# Tuning a nanobody against a phage protein

The target, a phage protein from Bacillota or possibly one domain of it: MNYDMMLGKYISYAERVLPNDELNEVKHYYKHCEYEMALEGLLIELINTGKYPENFKYDKWEELVVYYDLNNESVFNEDIWDKFVLWEKKFN

The starting nanobody: QVQLQESGGGLVQAGGSLRLSCAASGNIDIRYGAGWYRQAPGKEREFVAAIYRGGDTDYADSVKGRFTISRDNAKNTVYLQMNSLKPEDTAVYYCASPFRRYWGQGTQVTVSS

Here is the predicted structure of the unmutated complex.
Amino acid sequence: MNYDMMLGKYISYAERVLPNDELNEVKHYYKHCEYEMALEGLLIELINTGKYPENFKYDKWEELVVYYDLNNESVFNEDIWDKFVLWEKKFN
Amino acid sequence: QVQLQESGGGLVQAGGSLRLSCAASGNIDIRYGAGWYRQAPGKEREFVAAIYRGGDTDYADSVKGRFTISRDNAKNTVYLQMNSLKPEDTAVYYCASPFRRYWGQGTQVTVSS
């Protein structure tokens, strides 16, 4: 599994539910290969809005989050893992 | 506890300059980026400028060439140098951590004609 490419697809899924200006920072980090920061930012934007990306499958998102080690460490939001778990549980 | 503190706002005549500062504390590290936003009365908050981890910057079209975002990593502080100010720049200016996780309280900039 190429998780860096998977993240790129997931950013595109979020484009349909978030305004472009909310994703500009995420896309900037992704473009510059700062993938951990890009994913953390993407989660922050989605969780803050309460929206779910197109074709959301929580097990696949969880796999991505764990791959980038956001269950153990983060740059922007120390409790991002806890917030992600709560956010995904509210889906359906 | 305040994690982002803006300062440097005030009243200035059109064509004048102001320098805004945003001091970060707590777990906010501006080396990972920061941004400036503004909100005029009766309008939505709008993007002004951003500085990213690598030092790349981005500006709203309305401020390009007049405003410069910069940072001092040692002081954990972000700046907005505002030159050639216009009355339409009148707003409360807010700094924000990456992804707008945290906001400052805002500082008023008033540009008189």

The site combines a helical surface, including the target's E22, E25, Y29, I44 and E45, with a loop carrying V75 and F76. The nanobody approaches it with all three binding loops, CDR1 to CDR3. Numbering runs sequentially along each chain, with no antibody scheme.

Every structure and every effect on binding here comes from a computer's assessment of a predicted interface, not from measurement. Each mutant is built on, and compared with, the best design so far: the template.

## 1. What does histidine do at position 100?

R100H, in CDR3, has a strongly positive predicted effect. Arginine forms salt bridges with the target's E25 and E45, whereas histidine rests against E22 and E45 and hydrogen-bonds to E45. The nanobody's R53 also gains contact with target Y29, and its F99 with E45. A compact polar ring may fit among these glutamates better than a long charged chain. This mutant becomes the template.

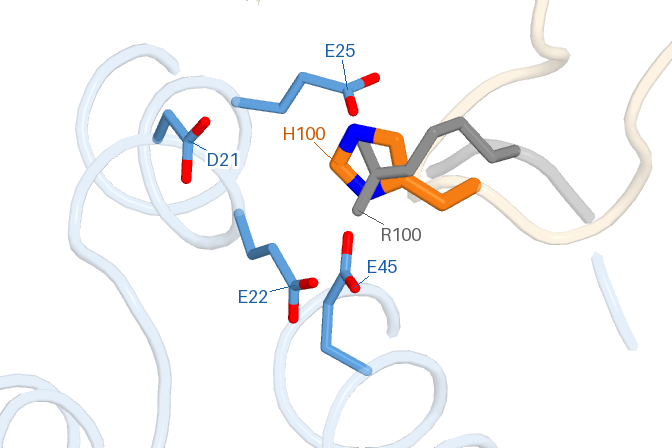
R100H beside target D21, E22, E25 and E45, with the old side chain gray, the new one orange and target residues blue. Here and below, any dashes link polar atoms that lie close in one sampled model; the description keeps to bonds found in a majority of the models.

## 2. Can leucine stand in for F99?

F99L, also in CDR3, is predicted to be very damaging. Phenylalanine nestles among the target's E25, V26, Y29, G41, I44, E45 and F76, and its backbone hydrogen-bonds to E25. With leucine, no reliable binding pose emerges, perhaps because this largely hydrophobic pocket needs a broad, flat ring. F99 stays.

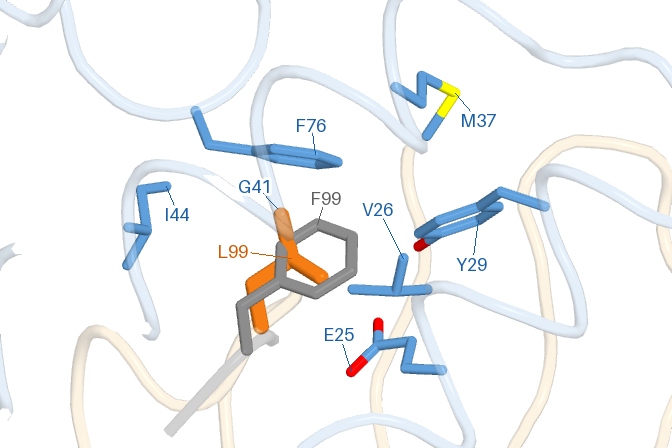
F99L with target E25, V26, Y29, M37, G41, I44 and F76.

## 3. How does lysine compare with R101?

The CDR3 swap R101K is expected to hurt. Arginine lies against the target's I44 and N77 and hydrogen-bonds to the backbone of F76. Lysine gives up these contacts but keeps a positive charge near target K83, so it probably pays for repulsion with nothing in return. Nanobody R53 also loses its salt bridge to target E34. The template is unchanged.

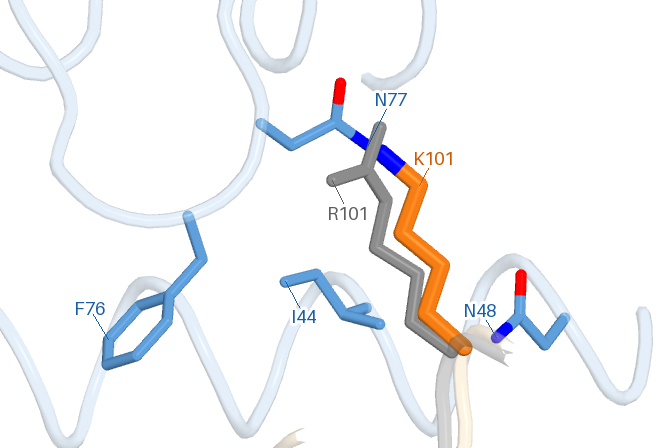
R101K with target I44, N48, F76 and N77.

## 4. What about leucine at position 100?

With H100L, the modelled interface deteriorates sharply, and the nanobody cannot be placed with confidence. Leucine has no way to reproduce histidine's hydrogen bond to the target's E45. This acidic patch seems to need a hydrogen-bond donor, which both arginine and histidine offer. H100 remains.

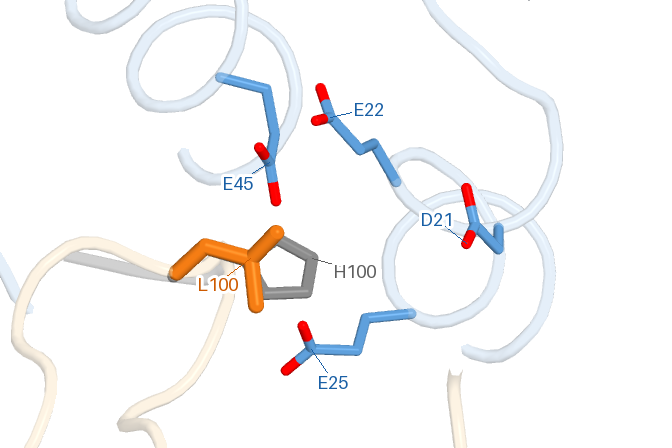
H100L laid onto the template's pose, with target D21, E22, E25 and E45.

## 5. How does tyrosine fare in place of R53?

R53Y, in CDR2, is predicted to be advantageous. Tyrosine keeps arginine's backbone hydrogen bond to the target's Y29 and its packing against Y29 and M37, but drops the salt bridge to E34. Hydrogen bonds from nanobody Y32 to Y29 and from R101 to F76 also disappear. Those losses don't explain a gain, though an uncharged ring may suit this hydrophobic surface. Y53 joins the template.

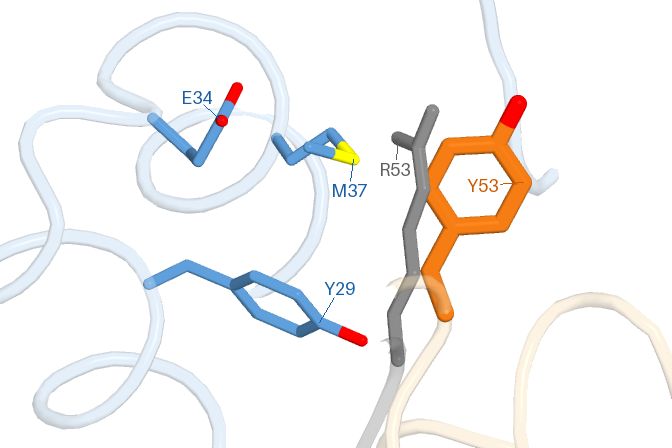
R53Y with target Y29, E34 and M37.

## 6. What happens with lysine at position 52?

The predicted effect of Y52K, in CDR2, is strongly negative. Tyrosine lies across the target's E25, H28 and Y29, while the lysine mutant finds no convincing pose. Lysine could in principle pair with E25, but a flexible chain is probably a poor substitute for a ring beside H28 and Y29. The swap is dropped.

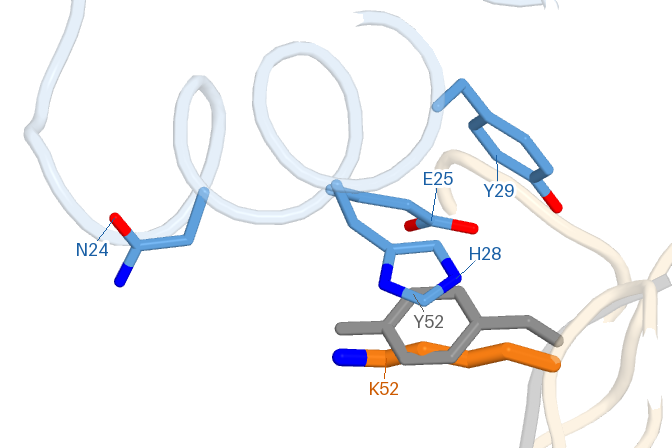
Y52K with target N24, E25, H28 and Y29.

## 7. How does valine do at position 99?

F99V is expected to hurt badly and leaves the pose uncertain. Valine is hydrophobic, but it is shorter even than leucine and likely cannot span the pocket between the target's Y29, I44 and F76. The template keeps phenylalanine.

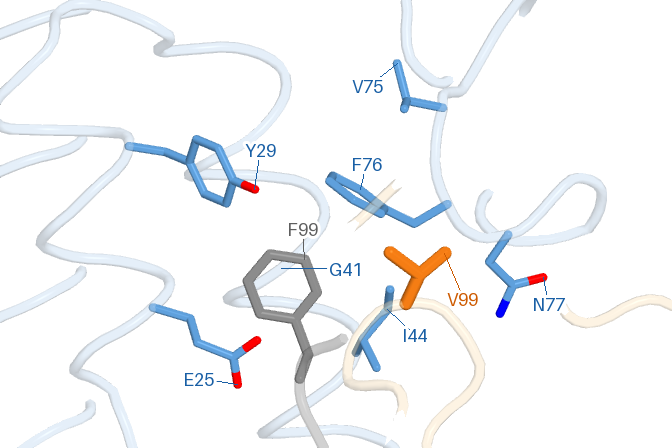
F99V laid onto the template's pose, with target E25, Y29, G41, I44, V75, F76 and N77.

## 8. What does serine do at position 101?

The modelled interface improves with R101S. Arginine leans on the target's I44 and N77, while serine only grazes I44 and N48. Next door, the nanobody's H100 gains a hydrogen bond to target E22. Removing a long, charged side chain may let CDR3 settle more comfortably. S101 is carried forward.

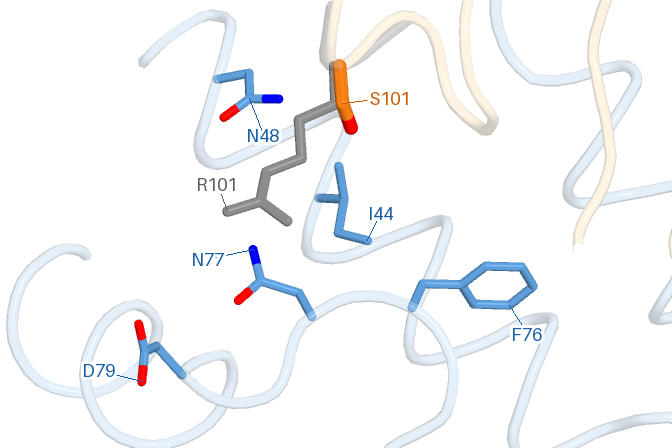
R101S with target I44, N48, F76, N77 and D79.

## 9. Can threonine replace Y52?

Y52T is predicted to do serious damage, and no dependable pose is found. Threonine has a hydroxyl, as tyrosine does, but lacks the ring that covers the target's E25, H28 and Y29. Together with the lysine mutant, this suggests that the ring is what matters. Y52 stays.

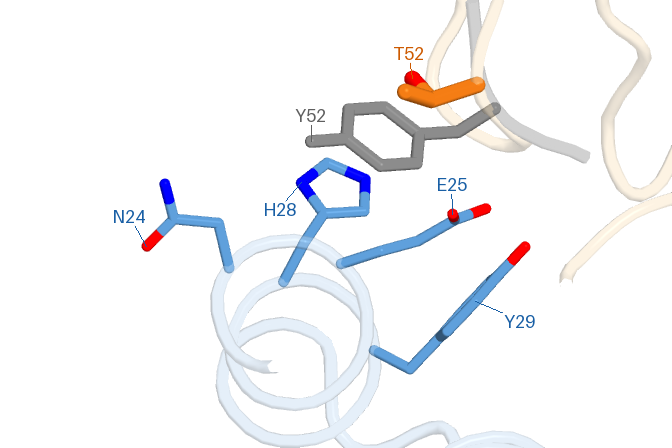
Y52T with target N24, E25, H28 and Y29.

## 10. What does methionine do at position 101?

S101M is predicted to be tolerated, with essentially no change. Methionine reaches the target's I44 and F76, where serine makes only glancing contact with I44 and N48, yet the extra packing earns nothing. Being uncharged may matter more here than size. The template retains serine.

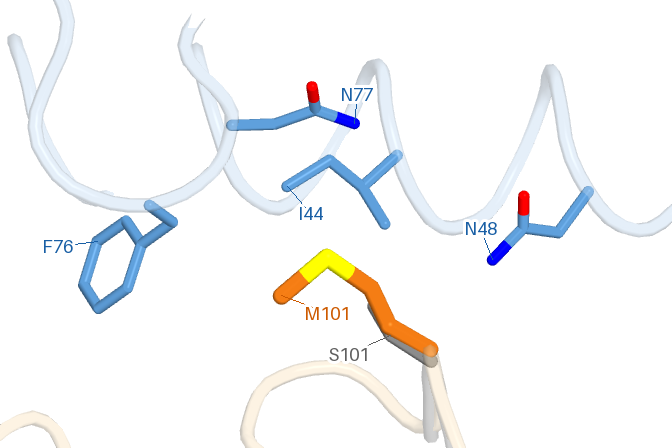
S101M with target I44, N48, F76 and N77.

## 11. What does an added hydroxyl do at position 99?

F99Y has a large negative predicted effect. Tyrosine keeps phenylalanine's contacts and adds a hydrogen bond to the backbone of the target's M37, while nanobody H100 loses its bond to target E22. The contacts alone hardly explain so large a drop. Burying a hydroxyl in a snug pocket may be costly or may shift the loop. F99 is kept.

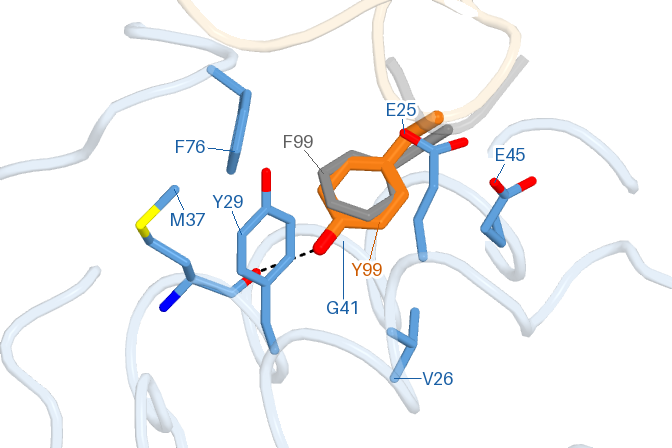
F99Y with target E25, V26, Y29, M37, G41, E45 and F76.

## 12. And histidine at position 99?

The modelled interface deteriorates severely with F99H, which yields no trustworthy pose. Histidine's ring is smaller and more polar than phenylalanine's, probably a poor match for the target's V26, I44 and F76. The template stands.

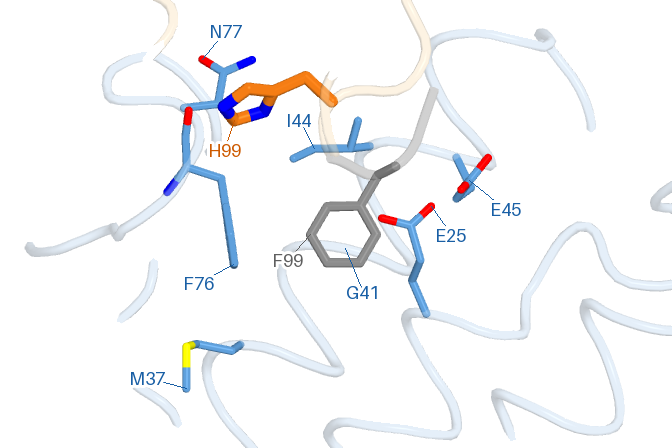
F99H laid onto the template's pose, with target E25, M37, G41, I44, E45, F76 and N77.

## 13. How does methionine compare with Y53?

For Y53M, the predicted effect is about neutral. Methionine preserves the backbone hydrogen bond and packing with the target's Y29, and trades contact with M37 for V75. This position apparently needs a sizeable uncharged side chain, not necessarily a ring. Tyrosine stays in the template.

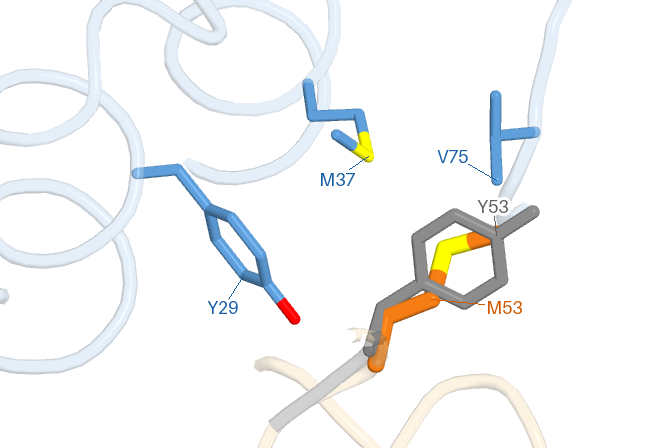
Y53M with target Y29, M37 and V75.

## 14. What happens when P98 becomes glycine?

P98G, in CDR3, is expected to hurt a great deal. Proline presses against the target's F76, while glycine merely brushes F76 and E25. Nanobody S101 gains a hydrogen bond to F76's backbone, but H100 loses both its bond and its packing with target E22. Proline's rigidity may hold the loop in shape, so glycine's flexibility could unsettle its neighbours. P98 remains.

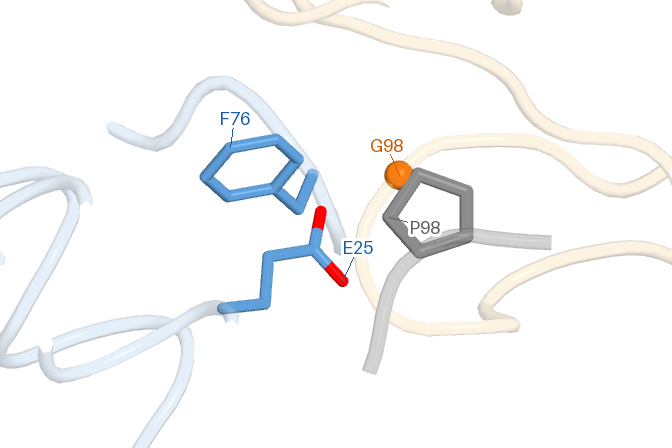
P98G with target E25 and F76.

## 15. What do Y32T and Y52F do together?

Pairing Y32T in CDR1 with Y52F in CDR2 is expected to help. Y32 touches the target's V75 and F76; threonine keeps only F76, and nanobody Y53 now reaches V75. F52 covers target E25, H28 and Y29 just as tyrosine does, suggesting the hydroxyl is dispensable. Neither swap is tested alone, so neither can take the credit. Both enter the template.

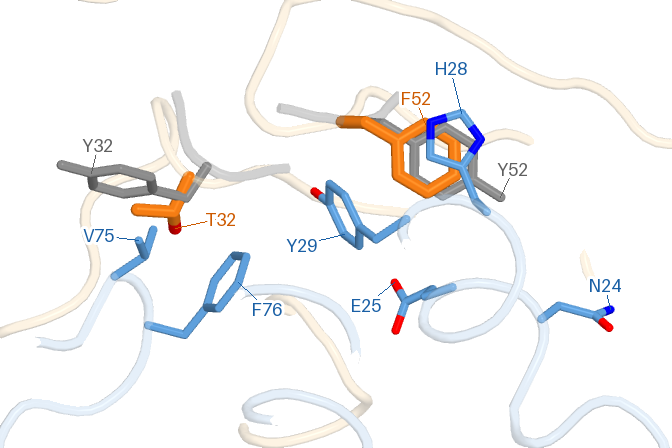
Y32T and Y52F with target N24, E25, H28, Y29, V75 and F76.

## 16. What do P98D and F99L do together?

Combining P98D and F99L in CDR3 is predicted to be highly damaging, with no credible pose. The pair removes both the proline against the target's F76 and the ring in the neighbouring pocket. F99L is already very damaging alone on an earlier template, so aspartate's own effect is unclear. Neither swap is kept.

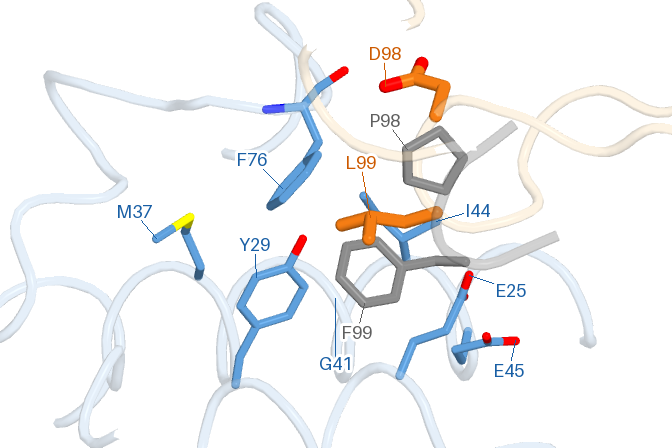
P98D and F99L laid onto the template's pose, with target E25, Y29, M37, G41, I44, E45 and F76.

## What does this target want?

The best design overall is mutant 15, carrying Y32T, Y52F, R53Y, R100H and R101S. Its interface is confidently modelled and predicted to be far better than the starting one.

Its sequence: QVQLQESGGGLVQAGGSLRLSCAASGNIDIRTGAGWYRQAPGKEREFVAAIFYGGDTDYADSVKGRFTISRDNAKNTVYLQMNSLKPEDTAVYYCASPFHSYWGQGTQVTVSS

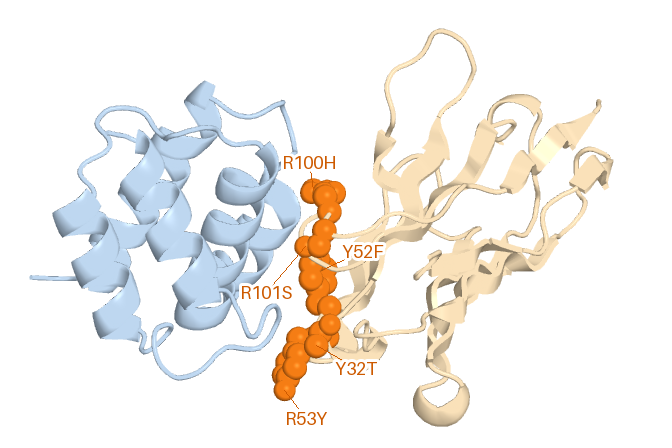
The final complex, with the target pale blue, the nanobody pale orange and side chains that differ from the start as orange spheres.

The predictions favor a CDR3 built around F99, filling the pocket lined by the target's V26, Y29, G41, I44 and F76. Beside it, they favor a rigid proline at 98 and a compact hydrogen-bond donor, histidine, at 100, facing target E22 and E45. Nanobody position 101 does best uncharged, whether serine or methionine.

In CDR2, they favor an aromatic ring at 52 against target H28 and Y29, and tyrosine or methionine at 53 against Y29. In CDR1, threonine at 32 fits beside target F76, though it is only tested alongside F52.

They argue against smaller or more polar residues at 99, even tyrosine, and against glycine at 98, leucine at 100, a positive charge at 101, and lysine or threonine at 52. Despite the site's many glutamates, the predictions reward close fit and well-placed hydrogen bonds over salt bridges.